# Reshaping a nanobody against a FecR domain-containing protein

The target is a FecR domain-containing protein from Sphingomonadaceae.

Target sequence: MLSFDQAKLADVAAEFNRYNDHKLVIADSNAAAIRIGGTFQASNVQVFARLLRDAYGLRIDRMGDEVTISS

Starting nanobody, numbered sequentially along the chain: QVQLQESGGGLVQPGGSLRLSCAASGRTFSVALEGWFRQAPGKGREFVASISGSSGSTDYTDSVKGRFTISRDNAKNTMYLQMNNLKPEDTATYYCARFGLLPGGEPQGLSVHWGQGTQVTVSS

Predicted structure:
Amino acid sequence: MLSFDQAKLADVAAEFNRYNDHKLVIADSNAAAIRIGGTFQASNVQVFARLLRDAYGLRIDRMGDEVTISS
Amino acid sequence: QVQLQESGGGLVQPGGSLRLSCAASGRTFSVALEGWFRQAPGKGREFVASISGSSGSTDYTDSVKGRFTISRDNAKNTMYLQMNNLKPEDTATYYCARFGLLPGGEPQGLSVHWGQGTQVTVSS
Repeated sequence: MLSFDQAKLADVAAEFNRYNDHKLVIADSNAAAIRIGGTFQASNVQVFARLLRDAYGLRIDRMGDEVTISS
Repeated sequence: QVQLQESGGGLVQPGGSLRLSCAASGRTFSVALEGWFRQAPGKGREFVASISGSSGSTDYTDSVKGRFTISRDNAKNTMYLQMNNLKPEDTATYYCARFGLLPGGEPQGLSVHWGQGTQVTVSS
């Protein structure tokens, strides 16, 4: 489990990328600045990406091994 | 700090029904989304159902559509998952989650809180 306390999404993505074959790419500065709090399964980046889409309205685009997140 | 507590899990025969509850307590923020997730042994946590905090719109994973219903009682600050026609494949630990938008800041922050989980076992 990863735990974040108001960490910027760019830093959260970097942490997930240490544990997952599918890599998160934060595509714009507004998305990168979103602060994230809470705990997440380190190995399940797909659940994390879905939550960003459904809870915050971010766009999630999957291209091969990359998951691109944009506002 | 919000705390989430699931209840209502148990052992049930195939075709049976259970109703899960997720009671929230403590200081809360604006709720963006609430949902249920499940995890079977040896698998990652998967999405089951969600309900929007603003619109009340619901979403379900395909395998539970028509069998499960998510709802919320705002007066009780409690979310429910009605599970009908249960199948052995539904066996898992079920977690509720709440996703809040933090006040202040630009852009707004997102917080996630999870319950401790309740076991659902569907077996003859």

Everything below is computed, not measured: a model supplies both the structures and the judgments of how well each design should bind.

## CDR3 positions 110 and 112, and CDR1 position 33

Step 1 makes two mutations in CDR3, Leu110→Gln and Val112→Glu. The double mutant is a much poorer predicted binder than the starting design, which stays the incumbent. In the incumbent, both residues pair backbone to backbone with the target: Leu110 with Arg35 and Gly37, Val112 with Gly37. Their side chains rest on Ile36 and Tyr56, and on Phe40. The model finds no dependable placement for the variant. Polar and charged groups probably suit these greasy neighbors badly, though the two mutations cannot be judged separately.

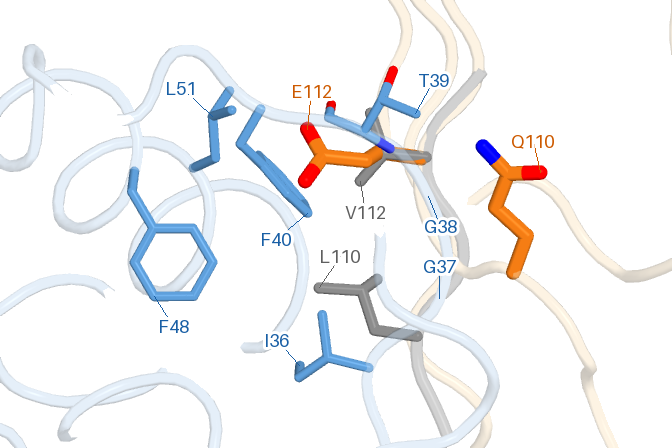
Leu110→Gln and Val112→Glu, laid onto the earlier design's pose, near the target's Ile36, Gly37 and Phe40; the old side chains are gray, the new ones orange and the target's residues blue. The close-ups each come from a single predicted structure, whose polar contacts are dashed; only those that persist from model to model count as bonds in the text.

Step 2 moves to CDR1 with Leu33→Trp. This variant is predicted to bind more weakly, so the incumbent is unchanged. Leu33 lies against the target's Asp54 and Ala55. With tryptophan there, the model no longer settles on a reliable arrangement. The likeliest reason is size: tryptophan is far bulkier than leucine, and the space beside Asp54 and Ala55 may not accommodate it.

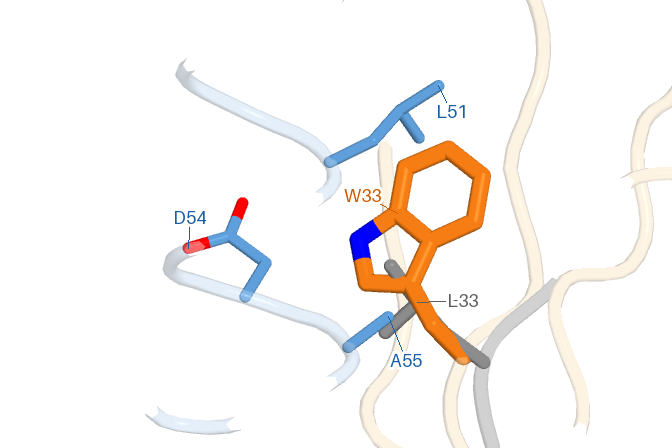
Leu33→Trp beside the target's Leu51, Asp54 and Ala55.

Step 3 returns to CDR3 with a single mutation, Val112→Gln. It is predicted to be deleterious, and the incumbent stands. Val112 offers the target a compact greasy side chain against Phe40, while its backbone bonds to Gly37. Glutamine is longer and polar but carries no charge, and the model still cannot place the variant with confidence. Polarity at this spot is probably costly even without a charge.

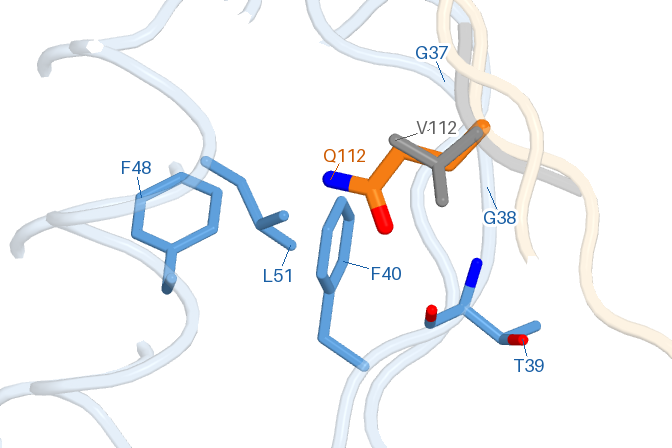
Val112→Gln, laid onto the earlier design's pose, near the target's Gly37, Phe40 and Leu51.

## The CDR3 stretch from 101 to 111

Step 4 pairs Gln108→Leu with Leu110→Ile. Together they make a poorer predicted binder, and neither is carried forward. In the incumbent, the backbone of Gln108 hydrogen-bonds to the target's Tyr56, and Leu110 has the backbone pairing and greasy contacts described in step 1. No trustworthy pose emerges for the variant, so the contacts do not show what goes wrong. Nor can the loss be assigned to one mutation: Leu110→Ile is a mild exchange between greasy residues of equal size, while Gln108→Leu removes a polar side chain.

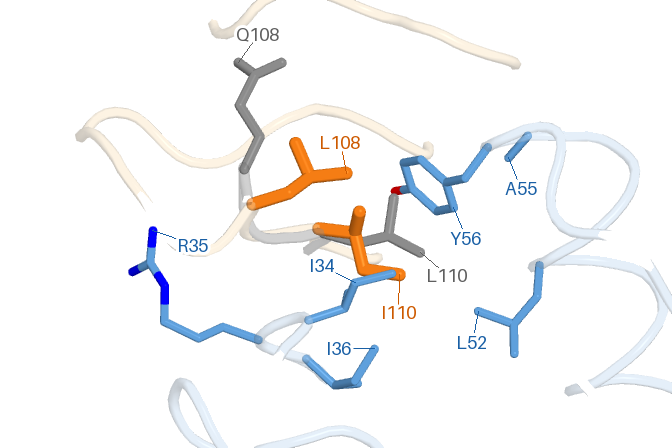
Gln108→Leu and Leu110→Ile near the target's Arg35, Ile36 and Tyr56.

Step 5 combines Gly109→Arg with Ser111→Asn. The pair is predicted to bind more weakly than the incumbent, which remains in place. Both original residues are small and make only light contact with the target, Gly109 with Arg35 and Ser111 with Gly37. The variant has no well-defined pose. Glycine has no side chain at all, so the added bulk at 109 may be hard to fit, but the share owed to Asn111 is unknown.

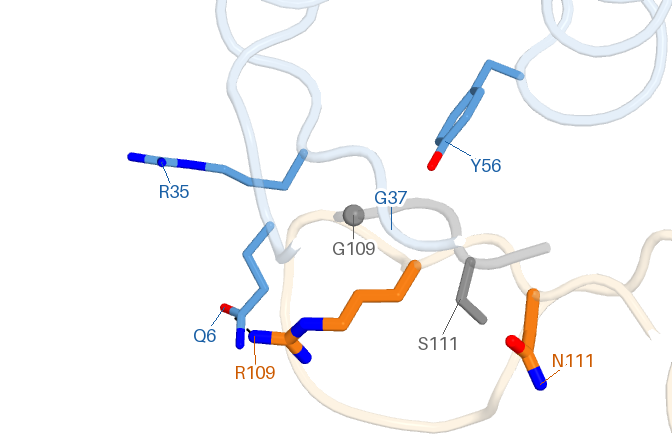
Gly109→Arg and Ser111→Asn near the target's Arg35, Gly37 and Tyr56.

Step 6 introduces Leu101→Asp and Gly105→Asn. The result is a poorer predicted binder, and the incumbent is kept. Leu101 sets a greasy side chain against the target's Tyr56, while Gly105 just grazes Arg35. The model offers no firm position for either replacement. Aspartate is charged and cannot replace leucine's greasy contact, which may account for part of the loss; the effect of Asn105 is not isolated.

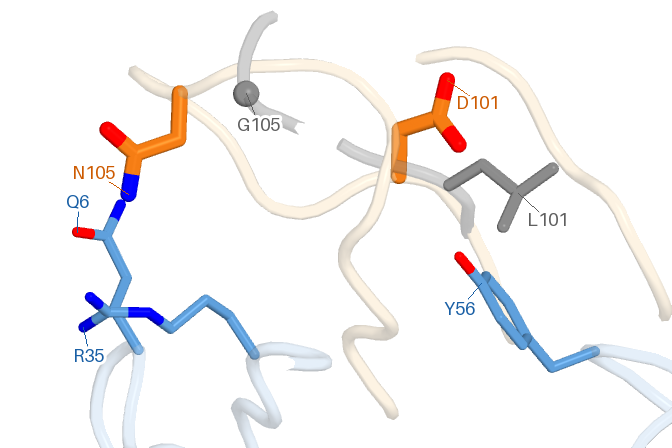
Leu101→Asp and Gly105→Asn near the target's Gln6, Arg35 and Tyr56.

Step 7 changes two glycines, Gly105→Gln and Gly109→Tyr. This combination is also predicted to be deleterious, so both glycines stay. Each lies close to the target's Arg35 without making a substantial contact. The variant's interface cannot be placed reliably. Two sizeable side chains now occupy positions that had none, and crowding is a plausible cause, although the step cannot say which position matters more.

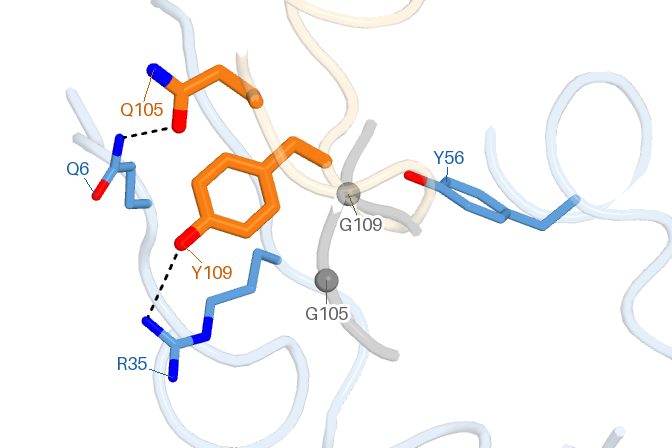
Gly105→Gln and Gly109→Tyr near the target's Gln6, Arg35 and Tyr56.

## CDR3 positions 99 and 107

Step 8 makes Phe99→Val and Pro107→Tyr together. The double mutant is a far better predicted binder and becomes the new incumbent. Phe99 touched the target's Leu51 and Ala55; the smaller Val99 keeps only Ala55. Pro107 rested on Ala33 and Ile34, whereas Tyr107 reaches Ile34, Tyr56 and Ser71, and its backbone hydrogen-bonds to Tyr56.

Other residues gain too. Gln108 now pairs backbone to backbone with Arg35, Val112 also meets Leu51, and Trp114 meets Val47. Tyrosine's large aromatic ring probably helps by covering more of the target, but the two mutations are never tested apart, so the credit is shared.

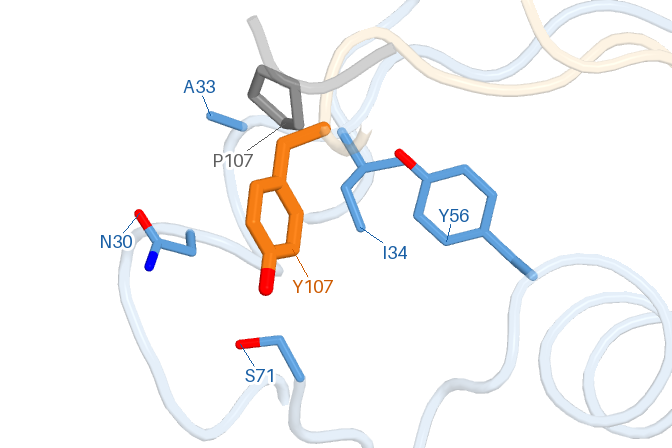
Pro107→Tyr near the target's Ile34, Tyr56 and Ser71.

## CDR3 positions 109 to 112

Step 9 applies Gly109→Ser and Ser111→Asp to the new incumbent. The pair is a much poorer predicted binder and is dropped. Ser109 gains a backbone hydrogen bond to the target's Tyr56, and Asp111 lies loosely beside Gly37 and Gly38. Meanwhile, Tyr107 and Gln108 both lose their backbone hydrogen bonds to Tyr56, and Tyr107 trades Ile34 for Ala33. The net loss of hydrogen bonding at Tyr56 may contribute, but it hardly seems enough to explain so large a drop.

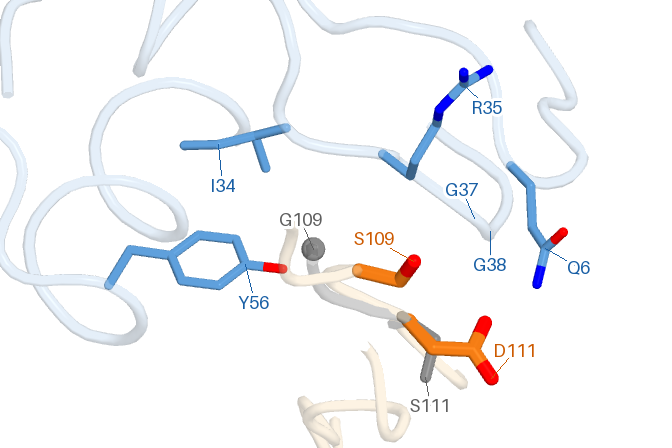
Gly109→Ser and Ser111→Asp near the target's Arg35, Gly37 and Tyr56.

Step 10 tests Leu110→Arg alone. It is predicted to bind much more weakly, leaving the incumbent as it was. Leu110 still pairs with the backbone of the target's Arg35 and Gly37 and lies against Ile36 and Tyr56. Arginine leaves the model without a settled pose. A long, positively charged side chain is probably a poor substitute for a greasy one beside Ile36, and here no second mutation shares the blame.

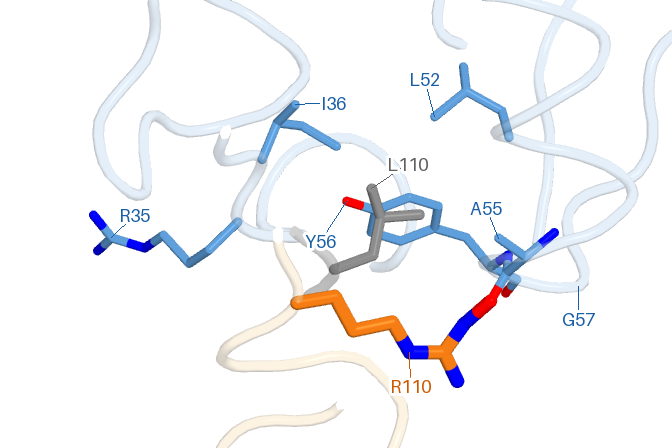
Leu110→Arg near the target's Arg35, Ile36 and Tyr56.

Step 11 joins Leu110→Ile to Val112→Ser. The outcome is a far poorer predicted binder, and the incumbent holds. Val112 now touches both Phe40 and Leu51 of the target as well as bonding to Gly37 through its backbone. The variant's contacts cannot be modelled with confidence. Serine is smaller and more polar than valine, so it probably gives up greasy contact with Phe40 and Leu51. The pair alone does not reveal what Ile110 contributes.

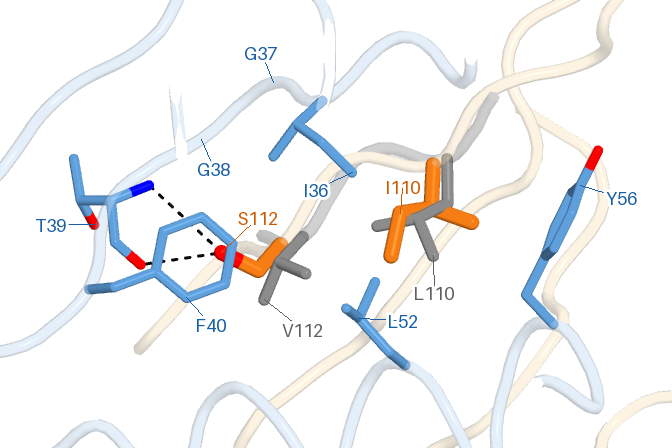
Leu110→Ile and Val112→Ser near the target's Ile36, Gly37 and Phe40.

## CDR2 position 59 and CDR3 position 106

Step 12 pairs Asp59→Tyr in CDR2 with Glu106→Tyr in CDR3. Together they are predicted to be deleterious, and the incumbent is retained. Asp59 forms a salt bridge with the target's Arg50, despite sitting near the like-charged Asp54. Tyr59 makes no lasting contact, and position 106 has none before or after.

In CDR3, Tyr107 loses its backbone hydrogen bond to Tyr56 and swaps Ile34 for Ala33, while Gln108 loses its backbone pairing with Arg35. An uncharged tyrosine cannot replace the salt bridge, which is a likely part of the cost, though Tyr106 may also play a role.

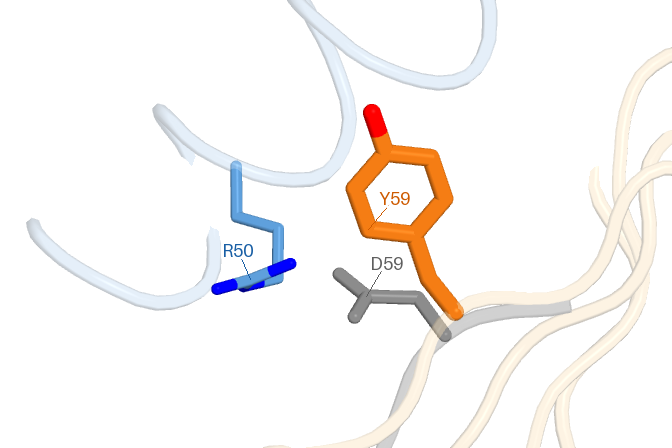
Asp59→Tyr beside the target's Arg50.

## CDR3 positions 110, 111 and 103

Step 13 makes Leu110→Ile on its own. The variant is a better predicted binder, so it becomes the incumbent, now carrying Val99, Tyr107 and Ile110. Ile110 keeps every listed contact of Leu110: the backbone pairing with the target's Arg35 and Gly37, and the greasy contact with Ile36 and Tyr56.

Elsewhere, contacts are lost: Leu101 with Tyr56, Tyr107 with Ile34, and the backbone hydrogen bond from Gln108 to Tyr56. The contacts therefore do not explain the gain. Isoleucine is as greasy as leucine and the same size, which fits its being tolerated but not its being preferred.

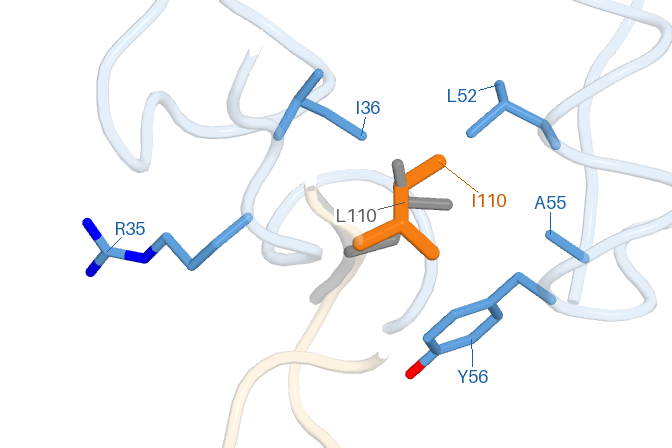
Leu110→Ile near the target's Arg35, Ile36 and Tyr56.

Step 14 tries Ser111→Phe. It is predicted to be neutral, and the incumbent is left unchanged. Ser111 only skims the target's Gly37, while Phe111 lies firmly against it. Phenylalanine brings a much larger greasy surface, yet the fuller contact earns no predicted advantage. One possible reason is that glycine, lacking a side chain, offers an aromatic ring little to hold.

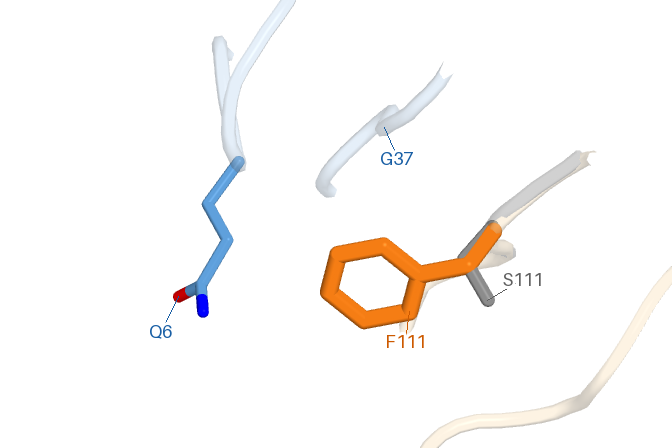
Ser111→Phe near the target's Gln6 and Gly37.

Step 15 repeats Ser111→Phe and adds Pro103→Val. This pair, too, is about level with the incumbent as a predicted binder, so nothing is carried forward. Position 103 has no stable contact with the target before or after, and Phe111 again covers Gly37. Around them, Leu101 regains Tyr56, Tyr107 meets Arg35, and Gln108 hydrogen-bonds to Tyr56. Why these added contacts bring no predicted benefit is not clear from the model.

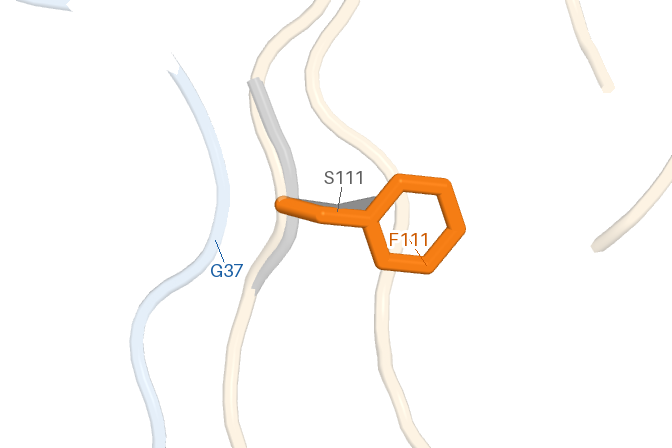
Ser111→Phe, from the variant that also carries Pro103→Val, near the target's Gly37.

## CDR3 position 101

Step 16 shortens a side chain with Leu101→Val. The change is predicted to weaken binding, and leucine stays. In the current incumbent, Leu101 has only a light touch on the target's Ala55 and Tyr56; Val101 has no lasting contact at all. Ser111 settles more closely on Gly37, but this does not make up the difference. Valine is smaller than leucine, and its shorter reach probably explains the lost contact.

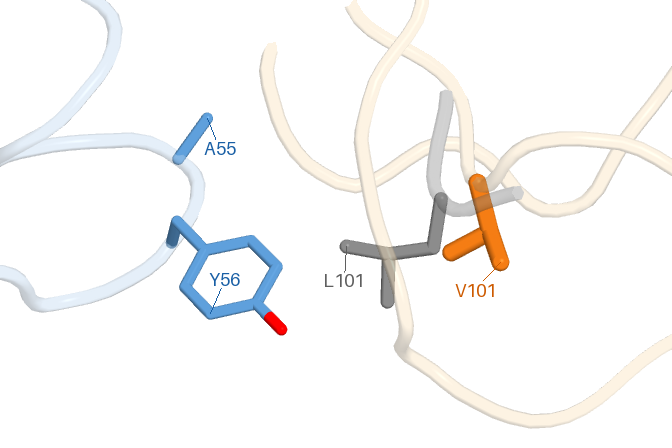
Leu101→Val near the target's Ala55 and Tyr56.

Step 17 goes the other way in size with Leu101→Trp. It is also a poorer predicted binder, and the incumbent remains. Trp101 does lie against the target's Tyr56, Leu102 reaches Gln6, and Gly109 gains a backbone hydrogen bond to Tyr56. In exchange, Ala32, Leu33 and Val99 all lose their contact with Ala55. Tryptophan's bulk probably disturbs these neighbors, so a stronger contact at one position comes at the expense of three others.

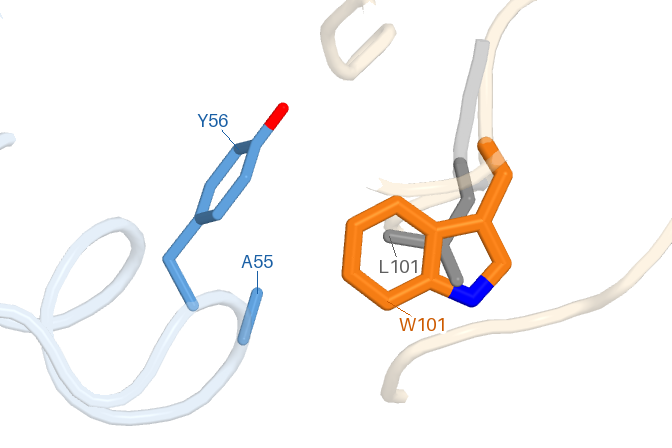
Leu101→Trp near the target's Ala55 and Tyr56.

## CDR3 position 112

Step 18 tests Val112→Thr. This is a much poorer predicted binder, and valine is kept. Thr112 preserves the backbone pairing with the target's Gly37 and the contact with Phe40 but loses Leu51. Gln108 also gives up its backbone pairing with Arg35, while Ser111 moves onto Gly37. Threonine is close to valine in size but more polar, so polarity is the likelier problem.

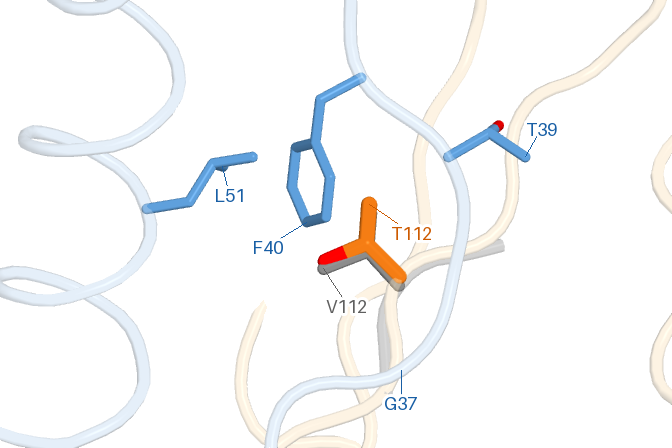
Val112→Thr near the target's Gly37, Phe40 and Leu51.

Step 19 places a large aromatic residue at the same position, Val112→Tyr. It is predicted to bind far more weakly, and the incumbent stands. Valine's contacts with Phe40 and Leu51 and its backbone pairing with Gly37 give way to an arrangement the model cannot pin down. Tyrosine is much larger than valine and carries a polar hydroxyl, and either feature could be at fault.

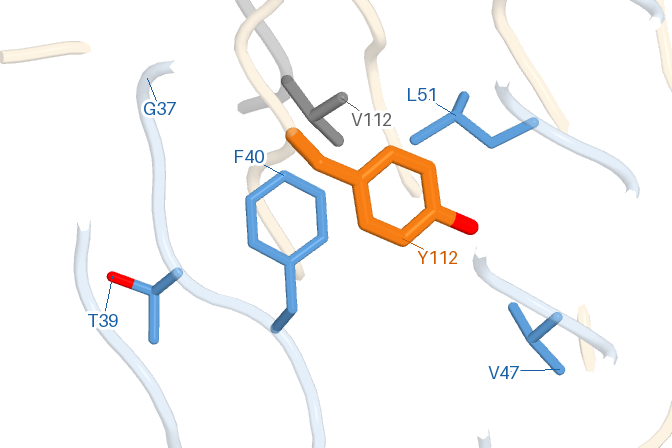
Val112→Tyr near the target's Gly37, Phe40 and Leu51.

The best design is therefore the one reached in step 13, with Phe99→Val, Pro107→Tyr and Leu110→Ile. It is a far better predicted binder than the starting nanobody, although the model is only moderately confident in its interface.

Final sequence: QVQLQESGGGLVQPGGSLRLSCAASGRTFSVALEGWFRQAPGKGREFVASISGSSGSTDYTDSVKGRFTISRDNAKNTMYLQMNNLKPEDTATYYCARVGLLPGGEYQGISVHWGQGTQVTVSS

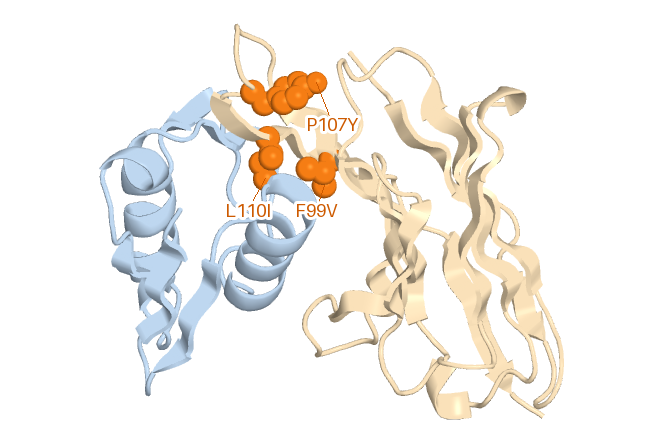
The whole final complex, with the target in pale blue, the nanobody in pale orange, and the side chains that differ from the start as orange spheres.

## What this target wants from a binder

The predictions favor a CDR3 that pairs backbone to backbone with the target's Arg35 and Gly37 while presenting greasy side chains. At 112, they favor compact, nonpolar valine: glutamine, threonine and tyrosine each fail alone, and glutamate and serine fail in pairs. At 110, isoleucine is preferred to leucine, and arginine is strongly disfavored.

Leucine suits 101, since both a smaller and a larger greasy residue do worse there. Leucine also beats tryptophan at 33, beside Asp54 and Ala55. Valine at 99 with tyrosine at 107 is favored as a pair; neither has been shown to help alone.

Other lessons are less certain. Every replacement of Gly105 or Gly109 does worse, but always alongside another mutation, so keeping both glycines is the cautious choice. Keeping Asp59 opposite Arg50 is sensible for the same reason. Position 111 accepts phenylalanine without predicted gain, while asparagine and aspartate there appear only in losing pairs.

Above all, the predictions advise against putting polar or charged groups where the target offers Ile36, Phe40 and Leu51, and against judging a mutation by its own new contacts alone: Trp101 gains one while its neighbors lose theirs.